# Reshaping an antibody against a bacterial DUF5615 protein

Let's begin with the starting design, an antibody Fv that sat across a bacterial DUF5615 domain-containing protein. Its heavy chain rested on helices, and its light chain reached over to a strand. Every structure and binding outcome here came from computational prediction, with nothing measured.

Target: MKIVLDESVSYGLVEILLRDGHQIVAIANSAASGNADEEVFTRACDSESVLITRDYHLTNPRRYPSEKTGGIIFIRHGNLTSEEEILLVTRFLSTQPHTELRGRLVTLCKDSVRIR

Starting design: VH: EVKLHQSGAELVNPGASVKISCKAPGYTSTNQLFEWVKQRPGHGLEWIGEILVYLSITNYNEKFKDKATFTADTSSNTAYMQLSSLTSDDSAVYYCAKMPNMYWGQGTTVTVSS VL: DIELTQSPSSMYASLGERVTITCKASQDINSFLNWFQQKPGKSPKTLIYHASKLKDGVPSRFSGSGSGQDYSLIISSLEFEDMGIYYCLQHNSSKFTFGGGTKLELK

A model of the two together, with the target as the first chain:
Amino acid sequence: MKIVLDESVSYGLVEILLRDGHQIVAIANSAASGNADEEVFTRACDSESVLITRDYHLTNPRRYPSEKTGGIIFIRHGNLTSEEEILLVTRFLSTQPHTELRGRLVTLCKDSVRIR
Amino acid sequence: EVKLHQSGAELVNPGASVKISCKAPGYTSTNQLFEWVKQRPGHGLEWIGEILVYLSITNYNEKFKDKATFTADTSSNTAYMQLSSLTSDDSAVYYCAKMPNMYWGQGTTVTVSS
Amino acid sequence: DIELTQSPSSMYASLGERVTITCKASQDINSFLNWFQQKPGKSPKTLIYHASKLKDGVPSRFSGSGSGQDYSLIISSLEFEDMGIYYCLQHNSSKFTFGGGTKLELK
């Protein structure tokens, strides 16, 4: 699948996504400036990509409707280690054929997955 | 159909250790999450934990964290589970399965002599 | 931990009968639920994934339904080969859990 990554995600995740045959369309920094969130979201919309981010602001449905993207995966990082983050994302994506990510907002937590 | 291949049955003494192998066929290995499951005779299924073989990232059920140790060999697409300090309660069939349990190994019977 | 309660724990059913087995989760598991069949002396076999998706090669008489906390496995017309134990599994959390199983016997 096509993926837009926020630079806030672990670098080990980039390696796994590439080895799984995904296309990394962009790696962007949503925390850089006040417009950075909009630029990250627009890239995901234009390329119809899945956006993977740790940035809570990208979950606002009025500003960033996930229906216009390939899907938004929000990682609620709390006290996650890089290894825990990689495992959470990898486990969820192993079910990708069984879930319809397009247009959905997925929240990954250490102990649960929510899809809206 | 392709199945996961597990090492053979083990008969062991109390207090010993055993290492079980689980090998996936070599052609689709990009997602390498392996699950380990215990089944005692006449009992249900218990999840022991999982390993992402590619990066050796593990997640243990806390019940088994002091009993089981997961390792892997990415070059052979093989996951391993070592069970330590064996007691009669560890006598069971142990399965590996591929995430999200799409297919299973044939099982490995471990018998701890009394 | 997320608990899965299967009902019934065992049952008898006749050939051609419609069979329903239930699995109730202690919290919402967002359809991250699989159904397995295990015959005596054999490893488990996946029937249904993501609550309702039939795995390739599984007979169409099997189906799954449900959402949230309540899920069902349905066999529309029981066959002799359907004897065994049926398990549900949730994989919504970091710790997977199995239901206690349902033993299905022909009568």

I'll mark the antibody's heavy and light residues H: and L:, leave target residues unprefixed, and number each chain sequentially.

At the centre was R91, which formed a salt bridge with H:E50 and packed against H:L33 and L:F96. On one side, CDR-H2 covered I16, I86 and L87. On the other, L:F32 lay against F92, V113 and I115.

## L:S93R

With L:S93R, predicted binding was unchanged. This CDR-L3 residue kept its backbone hydrogen bond to R91. Serine had packed on D111, whereas arginine bonded to the D111 backbone and leaned on S112, apparently an even trade.

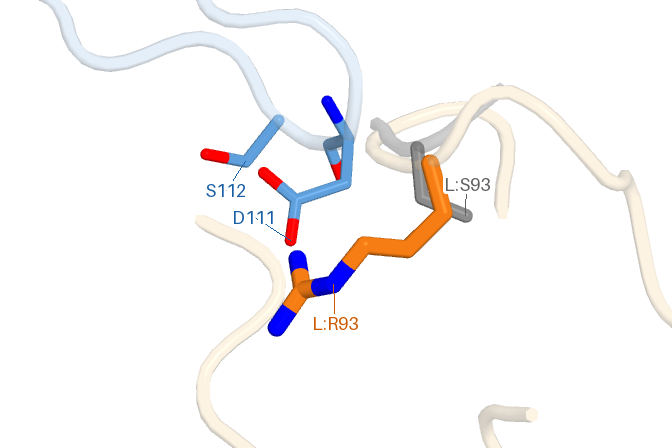
L:S93R near D111 and S112, with the old side chain gray, the new one orange and target residues blue. In every panel, a dashed line is a polar contact in that particular model; some don't hold up in repeat predictions, and the text doesn't count them.

## L:Y49S

The framework substitution L:Y49S left computed binding about level. Neither side chain held a lasting contact with the target.

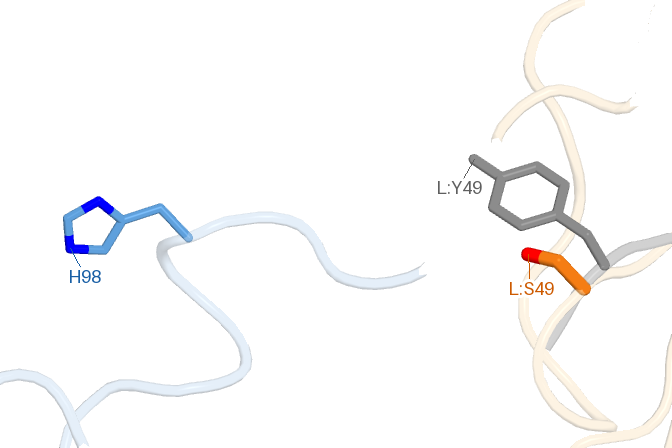
L:Y49S with target H98.

## H:N59S

For H:N59S, in CDR-H2, the predicted effect was neutral. Asparagine had packed on L87 and the shorter serine only grazed it, suggesting that this contact contributed little.

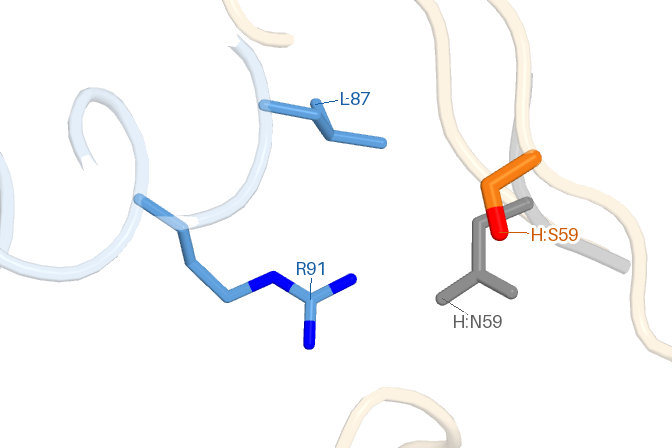
H:N59S with L87 and R91.

## H:E50D + H:L52F

The pair H:E50D + H:L52F was predicted to bind far worse. In CDR-H2, H:E50 had touched L87 and paired with R91, while H:L52 rested on T90. The variant could not be placed reliably. Perhaps aspartate fell short of R91, or phenylalanine crowded the helix, but we can't separate the two.

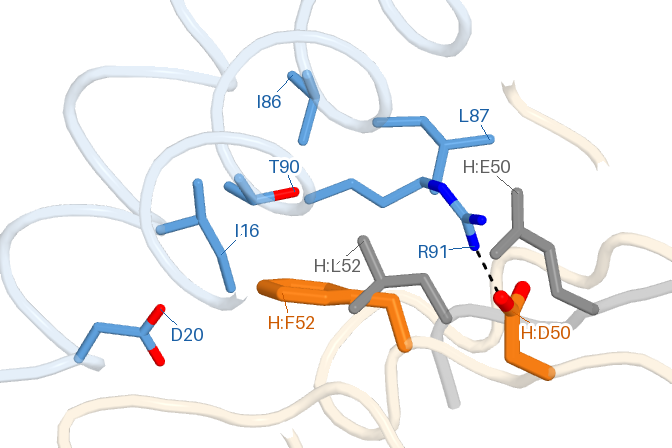
H:E50D + H:L52F amid target residues including L87, T90 and R91.

## H:Y54L

Computed binding held steady with H:Y54L. Leucine preserved this CDR-H2 position's packing on I16 and R19 and added E15, so the aromatic ring seemed dispensable.

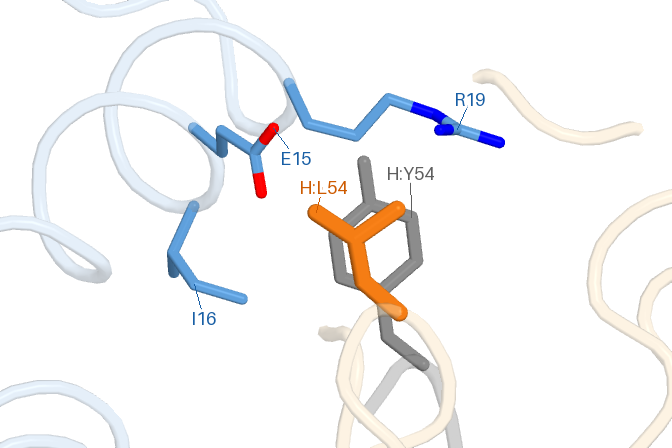
H:Y54L with E15, I16 and R19.

## H:M102H

Over in CDR-H3, H:M102H made no appreciable difference to predicted binding. Neither methionine nor histidine engaged the target consistently.

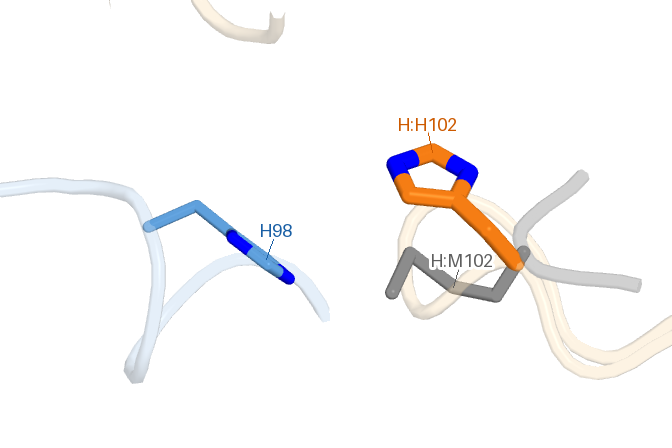
H:M102H with target H98.

## H:I57Y

H:I57Y was predicted to diminish binding. The CDR-H2 isoleucine had packed on E83 and I86. Tyrosine kept both and reached L87, and the H:T58 backbone bonded to E83, but H:N59 lost L87. Those contacts don't readily explain the decline, though the ring may have fitted the helix less comfortably.

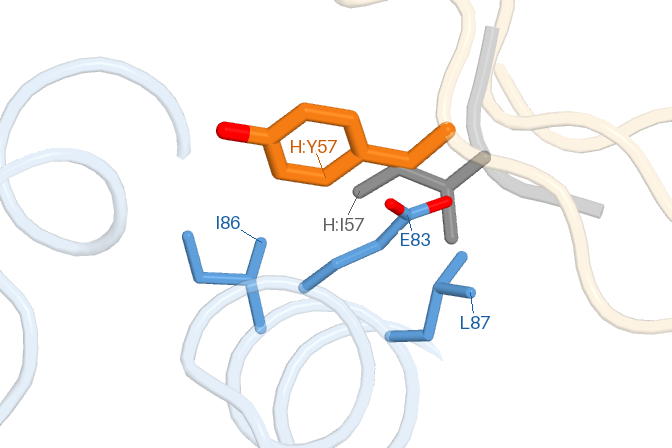
H:I57Y with E83, I86 and L87.

## H:L33W

With H:L33W, computed binding went down sharply. This CDR-H1 leucine had sat against T90 and R91, and tryptophan left no trustworthy binding arrangement. My reading is that its double ring was too bulky for the centre of the interface.

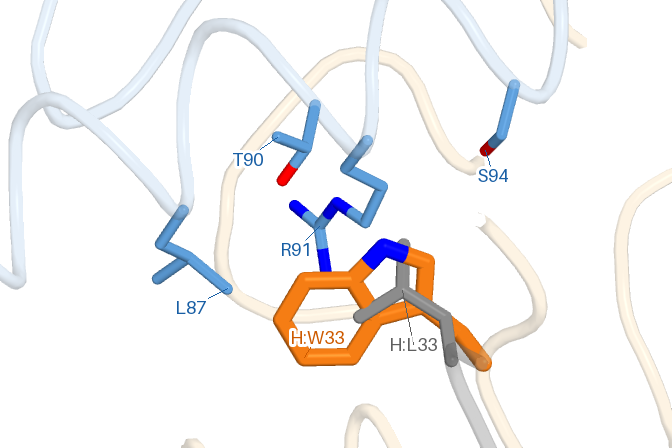
H:L33W with L87, T90, R91 and S94.

## H:I57K

The predicted effect of H:I57K was strongly negative. You might expect lysine to pair with E83, but the antibody's placement became uncertain. Isoleucine had also covered nonpolar I86, where burying a charge could be costly. Together with the tyrosine result, this suggested a preference for a compact hydrophobic side chain.

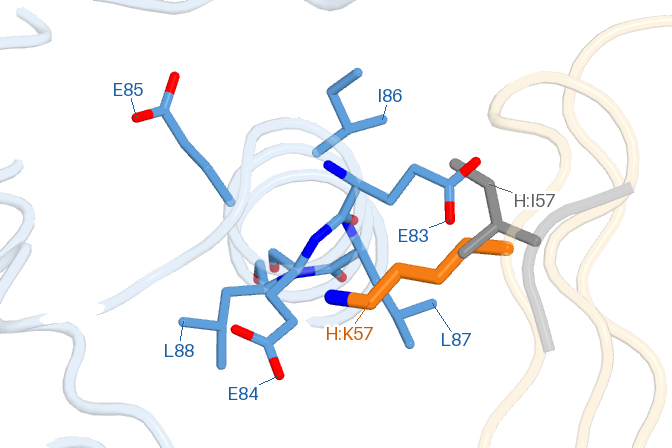
H:I57K laid onto the earlier design's pose, with target residues E83 through L88.

## H:N31R

H:N31R left predicted binding essentially unchanged, so the starting design remained the running best. The CDR-H1 asparagine had brushed D20, T90 and S94, and arginine only skimmed D20. A new hydrogen bond from L:S94 to the K110 backbone brought no evident benefit.

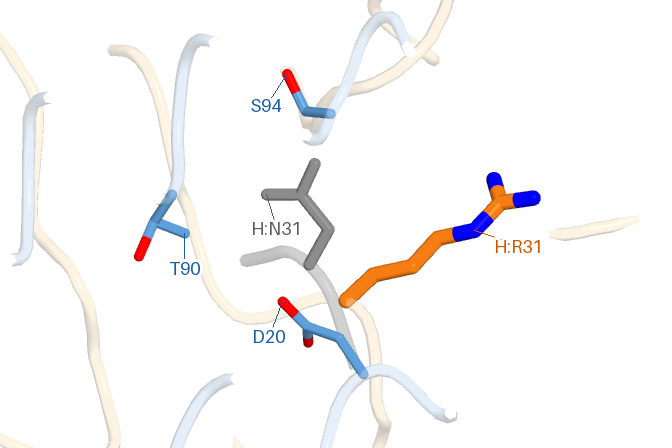
H:N31R with D20, T90 and S94.

## L:F32R

L:F32R was predicted to boost binding, and this design became the running best. In CDR-L1, arginine gave up phenylalanine's contact with I115 but still packed on F92 and V113, while adding hydrogen bonds to T95 and Q96. Elsewhere, L:S94 bonded to the K110 backbone.

Think of arginine as a greasy stem with a polar tip. That combination plausibly suited a hydrophobic patch with a polar rim.

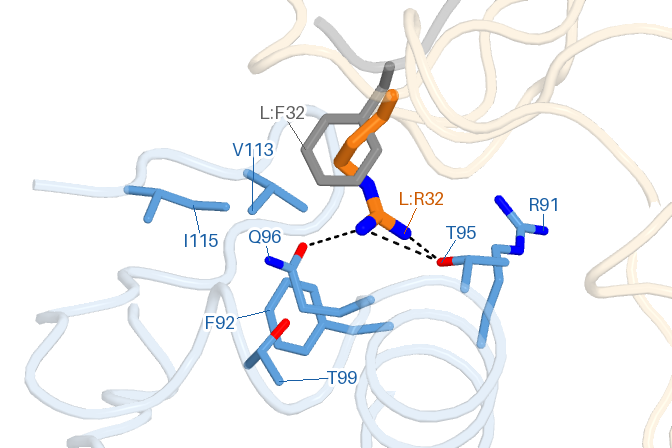
L:F32R amid target residues including F92, T95, Q96, V113 and I115.

## H:L33I

On that background, H:L33I improved predicted binding and was carried forward. Leucine in the running best packed only on R91, whereas isoleucine also reached L87. H:N31 gained packing and a hydrogen bond at I16, and L:S94 settled against K110. Meanwhile, H:M99 left T95, and L:S94 lost a backbone bond to R91.

Isoleucine has leucine's size but branches nearer the backbone. Recalling tryptophan, I infer that this site rewarded a change of shape and had little room for bulk.

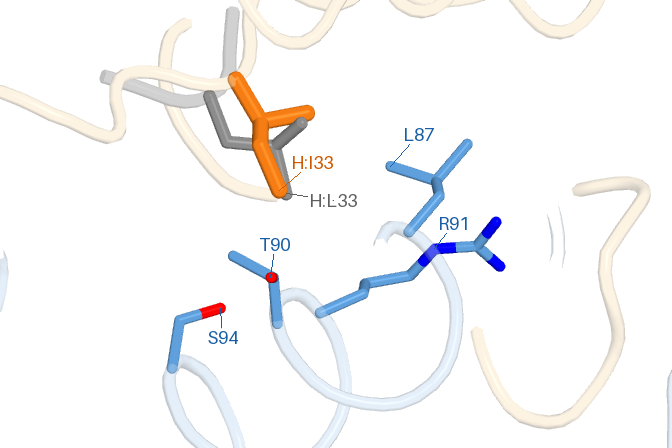
H:L33I with L87, T90, R91 and S94.

## H:M99N

H:M99N had a neutral predicted effect and was not kept. In this background, the CDR-H3 position made no persistent target contact with either side chain.

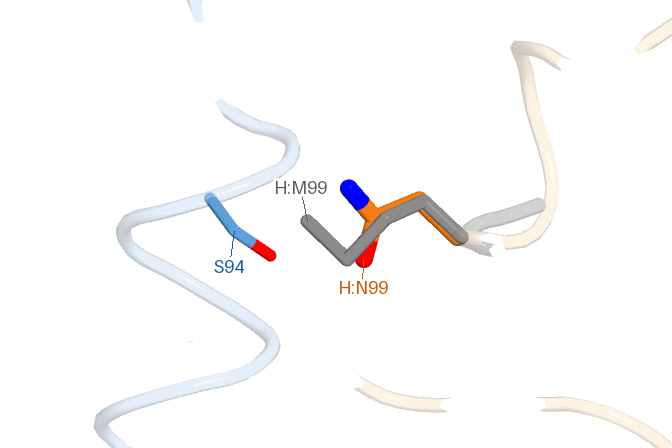
H:M99N with target S94.

## H:N59D

Computed binding stayed about the same with H:N59D, and the running best stood. Aspartate exchanged packing on L87 for a salt bridge with K110. Pairing charges means shedding bound water, which may have offset the attraction. As with serine, the position looked tolerant.

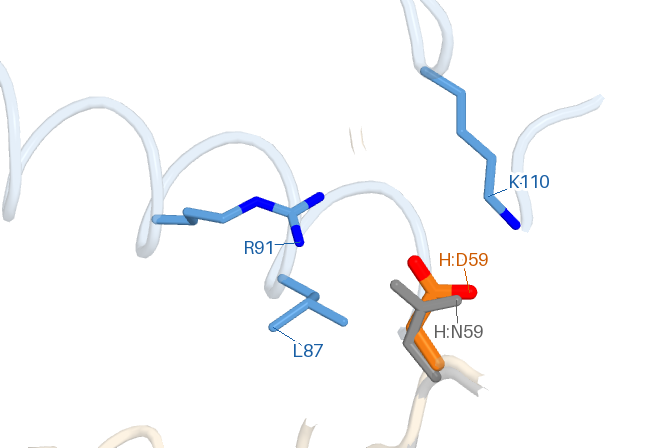
H:N59D with L87, R91 and K110.

## L:K53Y + L:F96S

The design with L:K53Y + L:F96S was predicted to bind better and took over as the running best. In CDR-L2, lysine had packed on P97 and formed a salt bridge with E100. Tyrosine lay against both and hydrogen-bonded to T99 and E100. In CDR-L3, serine replaced phenylalanine's packing on R91 with a hydrogen bond.

Around them, L:H50 switched from bonding to packing at E100, the L:H91 backbone bonded to R91, and L:N92 bonded to the V113 backbone. Packing was lost between H:E50 and L87, and between L:S93 and D111. Both new hydroxyls found polar partners, but neither substitution can take the credit alone.

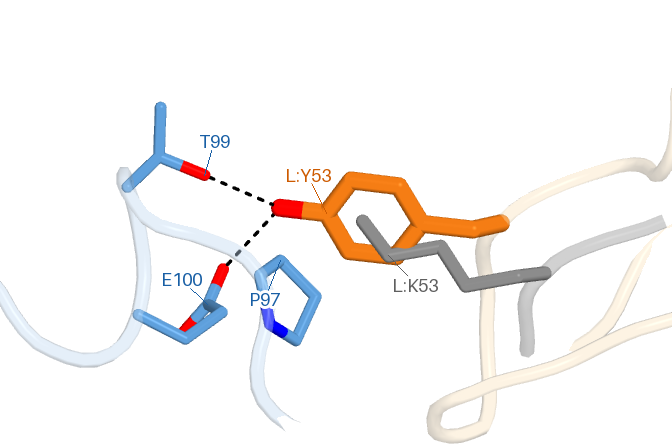
L:K53Y with P97, T99 and E100.

## L:N30E

Computed binding went up with L:N30E, which was also kept. The CDR-L1 asparagine had bonded to the V113 backbone and touched I115. Glutamate bonded to the I115 backbone instead, packing along R114 and I115. The L:D28 backbone gained a bond to R114, and L:R32 and L:N92 picked up packing on V113.

The longer side chain may have seated the loop better along the strand. Notice that no salt bridge with R114 appeared, despite the opposite charges.

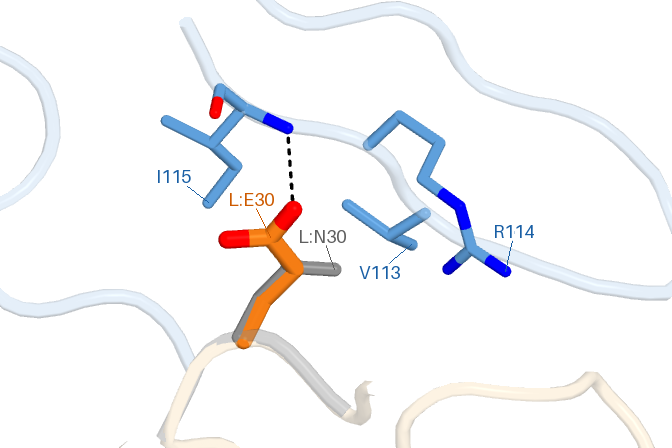
L:N30E with V113, R114 and I115.

## H:L33I + L:N30E + L:F32R + L:K53Y + L:F96S

The best design overall carried these five substitutions and was predicted to bind far better than the start, with a confidently modelled interface.

Final design: VH: EVKLHQSGAELVNPGASVKISCKAPGYTSTNQIFEWVKQRPGHGLEWIGEILVYLSITNYNEKFKDKATFTADTSSNTAYMQLSSLTSDDSAVYYCAKMPNMYWGQGTTVTVSS VL: DIELTQSPSSMYASLGERVTITCKASQDIESRLNWFQQKPGKSPKTLIYHASYLKDGVPSRFSGSGSGQDYSLIISSLEFEDMGIYYCLQHNSSKSTFGGGTKLELK

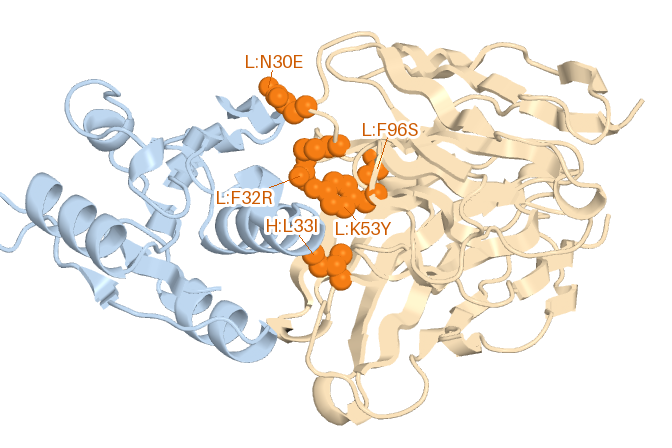
The whole final complex, with the target pale blue, the binder pale orange and the substituted side chains as orange spheres.

So what does this target want? At the central helix, the predictions favored compact, branched hydrophobic residues at H:33 and H:57, covering the face from E83 to R91. H:Y54 and H:L55 extended that coverage to I16. R91 met an acidic partner in H:E50 and hydrogen bonds from CDR-L3.

On the light chain, they favored side chains that both pack and hydrogen-bond: arginine at L:32 for F92, T95 and Q96, and glutamate at L:30 along the strand. Tyrosine at L:53, facing P97, T99 and E100, was favored in company with serine at L:96.

The predictions argued against tryptophan at H:33, tyrosine or lysine at H:57, and shortening H:E50 while enlarging H:L52. Substitutions at positions with little target contact changed little, and an extra salt bridge was no guarantee of better predicted binding.